# Designing a nanobody against the ribonuclease P protein component

The surface this nanobody covers is mostly helical: a hydrophobic patch of valine and leucine, bordered by basic side chains and by a short stretch carrying two aspartates and a tryptophan. It belongs to the ribonuclease P protein component from Actinomycetes. All structures here, and all judgments of whether binding rises, falls or holds, are computed rather than measured.

Target sequence: MHRLCDGRELKTTVRSGTRFGCRNFVVSTLVHSSEDAGPARFGFVVSKKVGNAVVRNLVKRRLREAAWLELKDGFAGADVVVRALPAAADADWNHLVKDLSKALQRTAGRAKAPRQGDAP

Starting nanobody sequence: EVQLVESGGGLVQPGRSLTLSCAASGFTVRNYMMGWYRQAPGKQRELVAAIAGGGTDYADSVKGRFTISRDNAKNSIYLQMNSLRPEDTALYYCARGGFSSDGGYGGVWGQGTQVTVSS

Co-folded model of the target and the binder:
């Protein structure tokens, strides 16, 4: 998984991206320009309000695992920041996965395969 | 209907081992972050171990001595406590999540099982 690690890139994605909030997290998505729709890059933000270090590490891991499902399903061409909300620590896995899929559809405009050239 | 029931506590000598069990009902433990907490007399409740998916993590004070595990068929989690010390004496709680705000609110908790380590 390609990662957003640079604080400047994280800030740009949050400020300029399309935002969608749900009970478990807020997603900010910045779709890549037409010049290079590359692989998706994910950043995860888990504040101290979510819990202690043990809790935050495992919440971050769960969100990374959910993002892997989207990558396997063809999600690409965007920078995404997932900011965990306190409810994420107590979230059901299936609901967490469903919420992320919905958030990416709402903020990126598509859930699957990029276009190539004019039309398929 | 959602319940967690801890068992396996007791009085043990320093250096000995003990296994705590937590049986869950009303939900599937595999789908949630689960944890073991402890609260010693006069101290704040602290998370000692957590499990989510295939991952585990531990408080520094218990790393290398305690192991959390999950049995999905029995819908249960366990805490194997080795090399017990007097400072491990506490009431031990099983919890589902419960750290999303203030540590004792918004989660599902058991009643606790007492572990006393004394010579």
């Amino acid at each position: 998984m390609h990662r957003l690690c640079d604080g400047r890139e994280l800030k740009t994605t949050v400020r300029s991206g399309t935002r969608f909030g749900c009970r478990n997290f807020v997603v900010s998505t910045l779709v890549h320009s037409s010049e290079d729709a590359g692989p998706a890059r994910f950043g995860f933000v888990v504040s101290k309000k979510v819990g202690n270090a043990v809790v935050r590490n495992l919440v971050k891991r769960r969100l990374r695992e959910a993002a892997w499902l989207e990558l396997k399903d063809g999600f690409a061409g965007a920078d995404v920041v997932v900011r965990a909300l306190p409810a994420a620590a107590d979230a059901d896995w299936n609901h967490l996965v469903k919420d992320l899929s919905k958030a990416l559809q709402r903020t990126a405009g598509r859930a699957k395969a990029p276009r190539q050239g004019d039309a398929p | 209907e959602v319940q967690l029931v801890e068992s396996g506590g007791g009085l043990v000598q320093p250096g000995r081992s003990l296994t705590l069990s937590c049986a869950a009902s009303g939900f599937t433990v595999r789908n949630y972050m689960m944890g073991w907490y402890r609260q010693a007399p006069g101290k704040q409740r602290e998370l000692v171990a957590a499990i989510a998916g295939g991952g585990t993590d531990y408080a520094d004070s218990v790393k290398g001595r305690f192991t959390i595990s999950r049995d999905n068929a029995k819908n249960s989690i366990y805490l194997q406590m080795n090399s017990l010390r007097p400072e491990d004496t506490a009431l031990y709680y099983c919890a589902r999540g419960g750290f999303s705000s203030d540590g004792g609110y918004g989660g599902v908790w058991g009643q606790g099982t007492q572990v006393t380590v004394s010579s």

Residues are numbered sequentially along each chain, not by an antibody scheme. At the start, binder Met33, Leu47, Asp57 and Phe99 cover the patch formed by target Val54, Val55, Leu58 and Val59. Binder Asn31 hydrogen-bonds through its backbone to target Arg62 and Trp93, while binder Tyr32 rests on target Asp90, Ala91 and Asp92. Binder Ala52 meets target Arg62, and binder Arg96 forms a salt bridge with target Asp90.

Every substitution is in the binder, whose three binding loops are CDR1, CDR2 and CDR3. Each candidate is built from the reference, the best design so far, and compared with it.

## 1. Valine in place of Ala52

Predicted affinity with valine in place of Ala52 turns out lower. This CDR2 alanine rests against target Arg62. Valine keeps that contact and also reaches target Leu58, while binder Ser101 gains a hydrogen bond to the backbone of target Lys48. These added contacts do not explain the loss, and the starting design remains the reference.

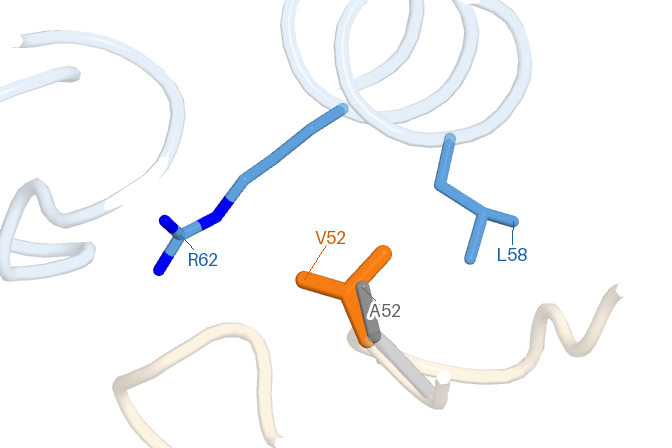
Valine in place of Ala52, with the old side chain in gray, the new one in orange, and target Leu58 and Arg62 in blue. Dashes in these pictures mark polar contacts in a single prediction; a bond that most other predictions lack is treated as absent in the text.

## 2. Histidine in place of Ile51

With histidine in place of Ile51, the complex is expected to be much less stable. The CDR2 isoleucine only grazes target Leu58, yet the candidate cannot be placed reliably on the target. This position usually faces a nanobody's core, so a polar ring may disturb the loop's support. Isoleucine stays.

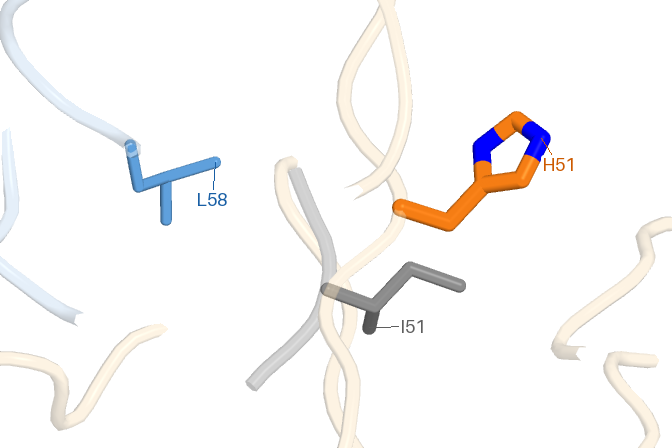
Histidine in place of Ile51, shown with target Leu58.

## 3. Asparagine in place of Tyr105

Put asparagine in place of Tyr105, and modelled binding rises. The CDR3 tyrosine has no persistent contact with the target, and asparagine only brushes target Asp90. Nearby, however, the backbones of binder Gly98 and Phe99 gain hydrogen bonds to that aspartate. Removing the bulky ring may let the loop settle around the carboxylate, a good acceptor for backbone NH groups. This candidate becomes the reference.

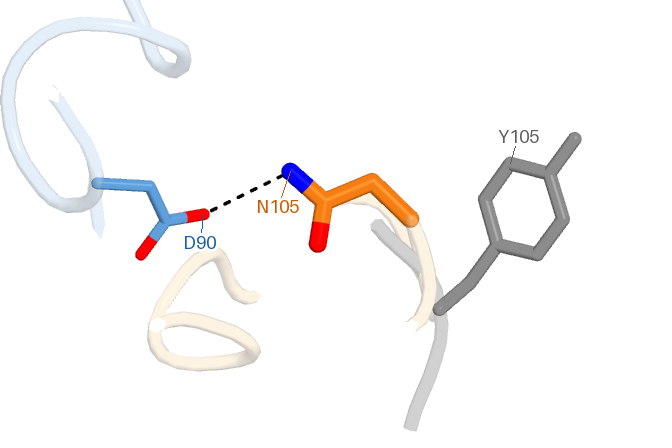
Asparagine in place of Tyr105, shown with target Asp90.

## 4. Leucine in place of Asp57

Relative to the reference, leucine in place of Asp57 greatly weakens the predicted association. The CDR2 aspartate lies against target Val54 and Leu58 and hydrogen-bonds to target Asn57. Leucine might seem suited to those hydrophobic neighbors, but no dependable binding arrangement emerges. Its bulk may fit poorly, and it cannot make the side-chain hydrogen bond. The substitution is dropped.

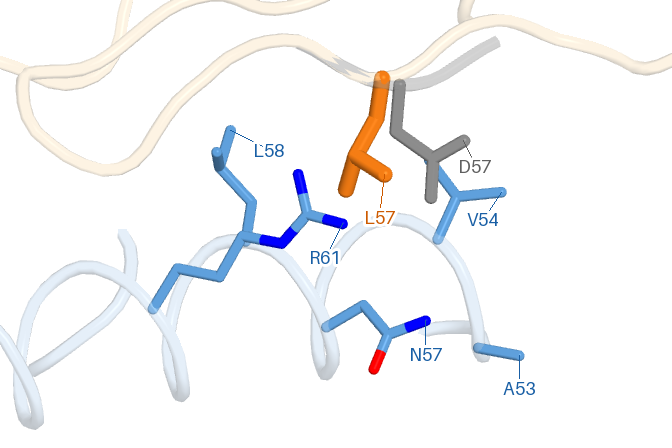
Leucine in place of Asp57, shown with target Val54, Asn57, Leu58 and Arg61.

## 5. Tyrosine in place of Asn31

Tyrosine in place of Asn31 is flagged for a large predicted loss of affinity. This CDR1 position keeps its backbone hydrogen bonds to target Arg62 and Trp93. The new ring also leans on that tryptophan, and binder Met33 gains contact with target Ala89. Nothing in these contacts accounts for the loss, although the ring's size may carry a cost. Asparagine stays.

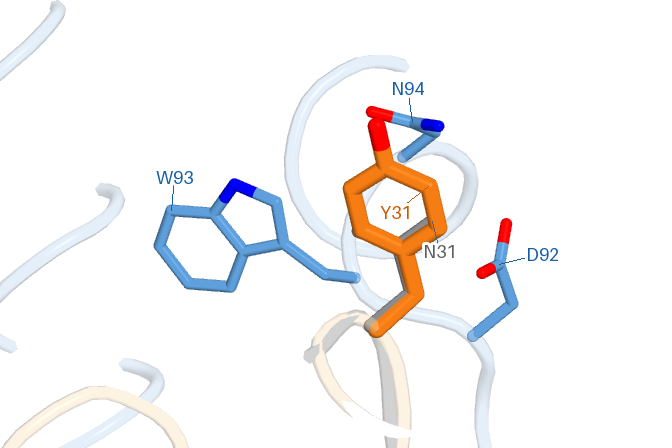
Tyrosine in place of Asn31, shown with target Asp92, Trp93 and Asn94.

## 6. Phenylalanine in place of Tyr32, valine in place of Ala52

Computed affinity with phenylalanine in place of Tyr32 and valine in place of Ala52 comes out about unchanged. In CDR1, either ring sits against target Ala91 and Asp92. Valine again touches target Leu58 as well as Arg62. Since valine alone was unfavorable earlier, the two effects may offset each other, but this pair cannot establish that. The reference is retained.

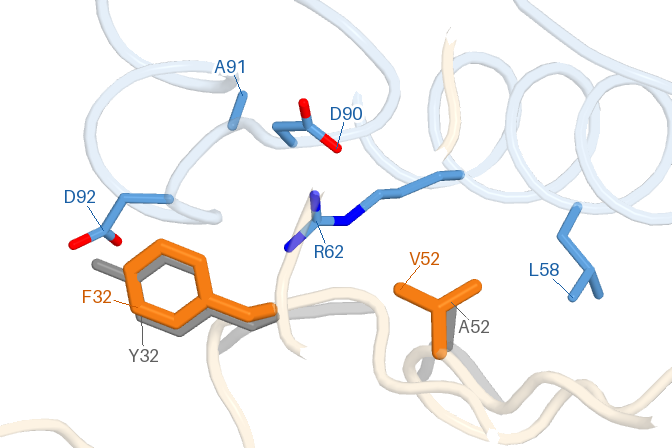
Phenylalanine in place of Tyr32 and valine in place of Ala52, shown with target Leu58, Arg62, Asp90, Ala91 and Asp92.

## 7. Aspartate in place of Ser101

If the binder takes aspartate in place of Ser101, the complex is predicted to be less stable. The CDR3 serine hydrogen-bonds to the backbone of target Lys49, whereas aspartate finds no lasting partner. A hydroxyl can donate a hydrogen bond and a carboxylate cannot, which may matter more than attraction to the target's nearby lysines. Serine stays.

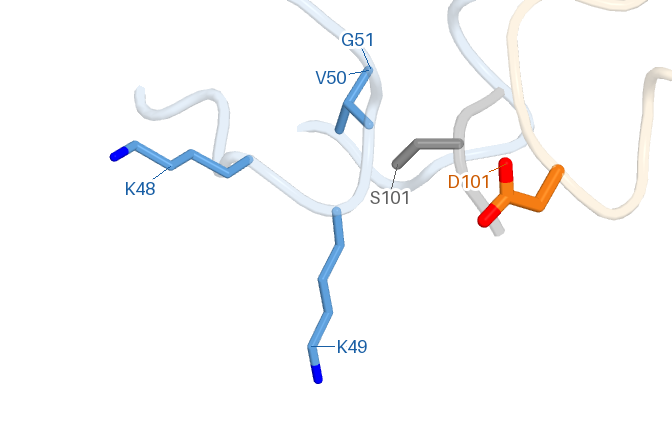
Aspartate in place of Ser101, shown with target Lys48, Lys49, Val50 and Gly51.

## 8. Isoleucine in place of Asp57

With isoleucine in place of Asp57, modelled binding drops sharply. Aspartate's hydrogen bond to target Asn57 and its contacts with target Val54 and Leu58 give way to a complex with no well-defined arrangement. Leucine behaved similarly, suggesting that this position accommodates bulky aliphatic groups poorly wherever they branch. The reference stands.

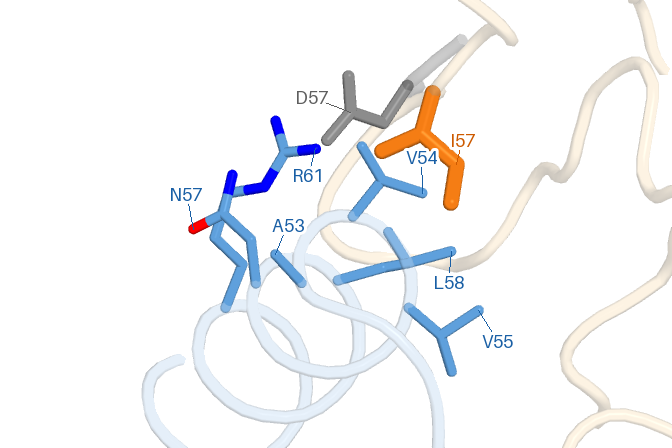
Isoleucine in place of Asp57, shown with target Val54, Val55, Asn57 and Leu58.

## 9. Arginine in place of Ser100

Compared with the reference, arginine in place of Ser100 weakens the predicted association. The CDR3 serine lightly touches target Lys49, Val50, Pro86 and Asp90, but arginine skims only Val50 and Pro86. Binder Arg96 regains the salt bridge to target Asp90 seen in the starting design, while binder Gly98 and Phe99 lose their backbone bonds to it. Those bonds may be worth more than the salt bridge. Serine is kept.

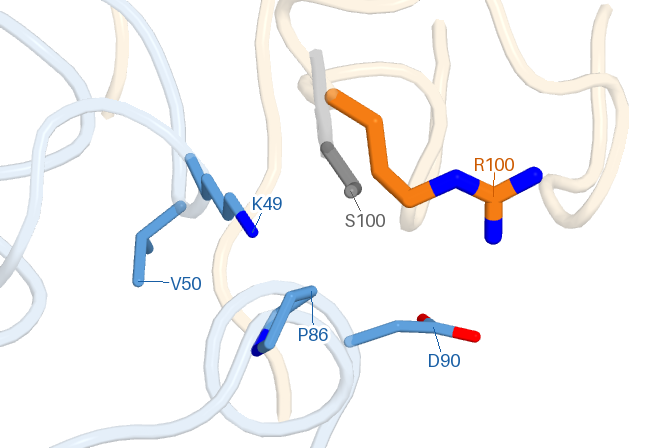
Arginine in place of Ser100, shown with target Lys49, Val50, Pro86 and Asp90.

## 10. Aspartate in place of both Ser100 and Ser101

Aspartate in place of both Ser100 and Ser101 brings a large predicted loss of affinity. The serines provide light contacts around target Pro86 and Asp90 and a bond to the backbone of target Lys49, whereas the new candidate has no trustworthy placement. Adjacent negative charges could repel each other and target Asp90, though neither substitution's share is isolated here. Both are discarded.

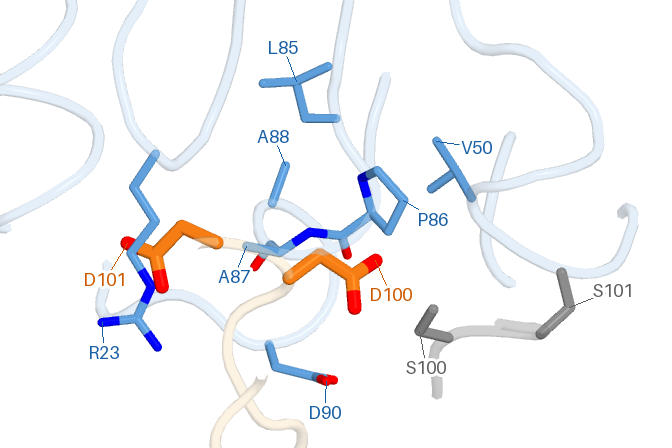
Aspartate in place of Ser100 and Ser101, laid onto the reference's pose, with target Arg23, Val50, Pro86 and Asp90.

## 11. Phenylalanine in place of Tyr32

Predicted affinity with phenylalanine alone in place of Tyr32 turns out higher. The ring still rests on target Ala91 and Asp92, so the hydroxyl appears dispensable, and losing it may make the ring easier to bury. Binder Arg30 also gains a hydrogen bond to the backbone of target Ala119, although its contribution is unclear. The result supports the idea that valine masked a benefit in candidate 6. This becomes the reference, carrying Phe32 and Asn105.

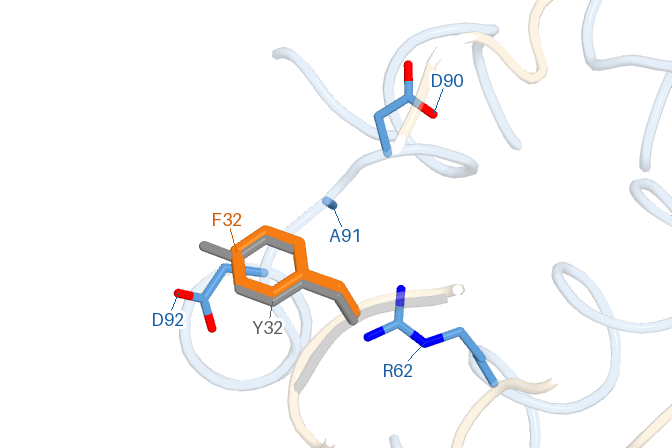
Phenylalanine in place of Tyr32, shown with target Arg62, Asp90, Ala91 and Asp92.

## 12. Arginine in place of Gly55

Given arginine in place of Gly55, the complex is expected to be far less stable. The CDR2 glycine scarcely meets target Leu58 and Arg61. Arginine forms a salt bridge with target Glu65 but also presses against target Arg61, and repulsion between the positive charges may outweigh that gain.

Elsewhere, binder Arg30 loses its hold on target Ala119, while binder Phe32 touches target Asp90 and binder Arg96 pairs with it. The cause may therefore extend beyond the substituted site. Glycine stays.

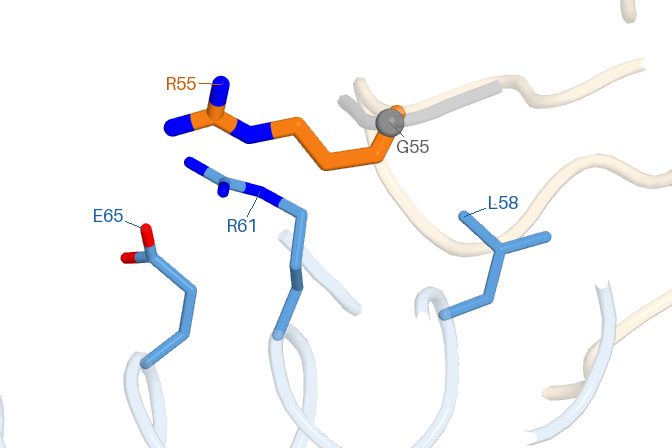
Arginine in place of Gly55, shown with target Leu58, Arg61 and Glu65.

## 13. Glycine in place of both Arg30 and Asp57

Put glycine in place of both Arg30 and Asp57, and modelled binding rises. In CDR1, position 30 gives up its contacts with target Asp118 and Ala119, including the hydrogen bond. Position 57 loses its bond to target Asn57 and now only grazes target Val54 and Leu58.

Lost contacts do not explain a gain. Glycine may relax the loops or spare the cost of removing water from charged groups, but neither substitution can be credited separately. Both join Phe32 and Asn105 in the new reference.

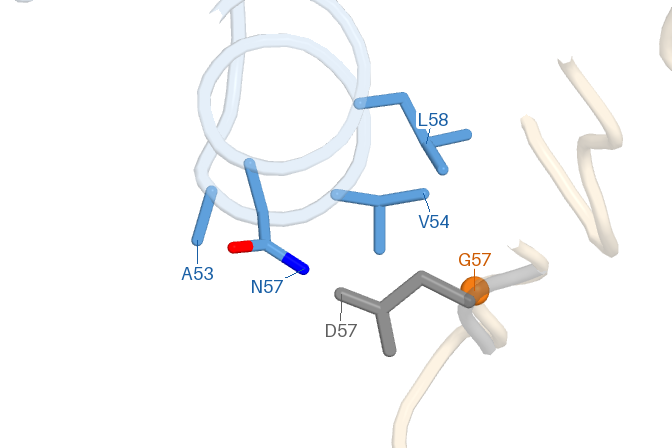
Glycine in place of Asp57, shown with target Ala53, Val54, Asn57 and Leu58.

## 14. Phenylalanine in place of Gly55, asparagine in place of Ser100

Against the reference, phenylalanine in place of Gly55 with asparagine in place of Ser100 leaves the predicted association about the same. Where glycine brushed target Leu58 and Arg61, the ring lies against Arg61 and Glu65. Asparagine preserves serine's contact with target Pro86. Tolerance of a neutral ring suggests that charge contributed to arginine's penalty at position 55, although the surrounding sequence now differs. Neither substitution is adopted.

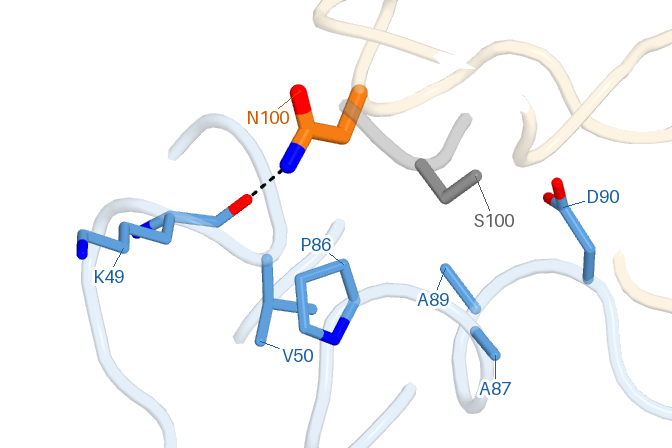
Asparagine in place of Ser100, shown with target Lys49, Val50, Pro86 and Asp90.

## 15. Tyrosine in place of Gly106

Tyrosine in place of Gly106 registers as roughly neutral for predicted affinity. The CDR3 glycine has no sustained target contact, and tyrosine only just reaches target Asp90. Binder Gly98 loses its backbone bond to that aspartate, so this particular bond is apparently dispensable or compensated. The reference is unchanged.

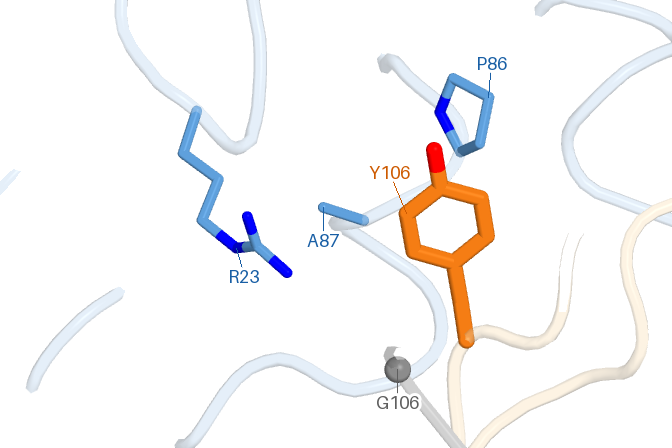
Tyrosine in place of Gly106, with the old binder laid onto the new pose, beside target Arg23, Pro86 and Ala87.

## 16. Serine in place of Asn31

With serine in place of Asn31, the complex is expected to be about as stable as before. The hydrogen bonds to target Arg62 and Trp93 persist, as makes sense for bonds formed by the binder's backbone. Binder Ser100 adds a bond to the backbone of target Lys49 without evident benefit. Together with the tyrosine result, this suggests that position 31 suits a compact side chain. Asparagine is retained.

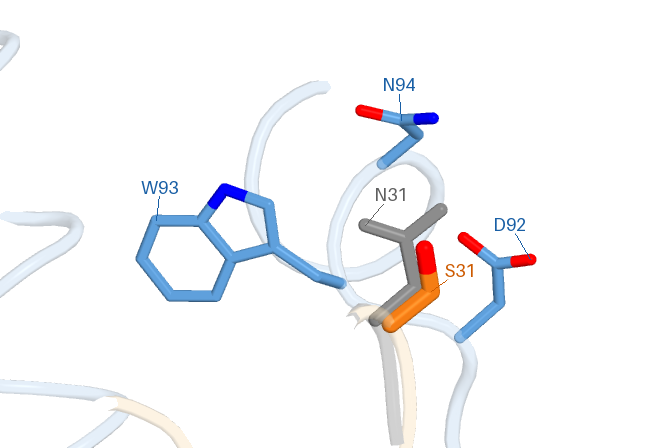
Serine in place of Asn31, shown with target Asp92, Trp93 and Asn94.

## The resulting design and what the target favors

Candidate 13 is the best overall and is predicted to bind far better than the start. It carries glycine in place of Arg30 and Asp57, phenylalanine in place of Tyr32, and asparagine in place of Tyr105.

Final nanobody sequence: EVQLVESGGGLVQPGRSLTLSCAASGFTVGNFMMGWYRQAPGKQRELVAAIAGGGTGYADSVKGRFTISRDNAKNSIYLQMNSLRPEDTALYYCARGGFSSDGGNGGVWGQGTQVTVSS

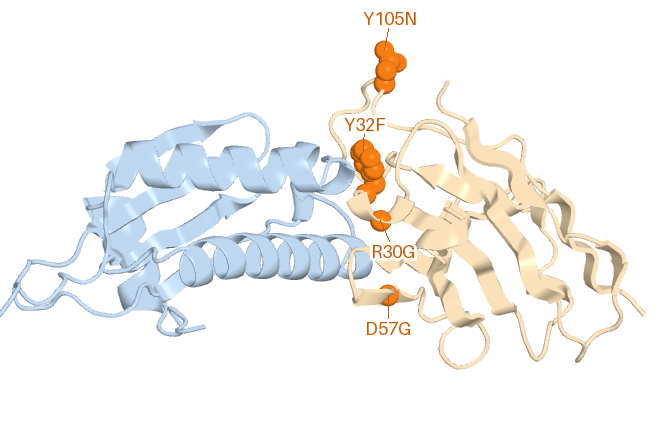
The final complex, with the target in pale blue, the binder in pale orange and the side chains that differ from the start as orange spheres.

In the confidently modelled interface, binder Met33 covers target Leu58 and Val59, binder Leu47 meets target Val54, and binder Phe99 meets target Val55. These hydrophobic binder residues were never varied, so their importance is inferred from contacts alone.

In CDR1, the predictions favor a compact polar residue at 31, whose backbone bonds to target Arg62 and Trp93, and phenylalanine at 32 against target Ala91 and Asp92. In CDR2, they favor isoleucine at 51 and a small alanine at 52 beside target Arg62. Glycines at binder positions 30 and 57 are supported as a pair.

In CDR3, they favor asparagine over tyrosine at 105, with the backbone of binder Gly98 and Phe99 bonded to target Asp90. Small, neutral polar residues suit the adjoining positions: binder Ser100 against target Pro86, and binder Ser101 bonded to the backbone of target Lys49.

The predictions disfavor tyrosine at binder position 31, histidine at 51, valine at 52, arginine at 55 or 100, leucine or isoleucine at 57, and aspartate at 101, alone or with another at 100. Overall, they favor hydrophobic cover for the helical patch, surrounded by mostly small, uncharged side chains that let the binder's backbone approach the target.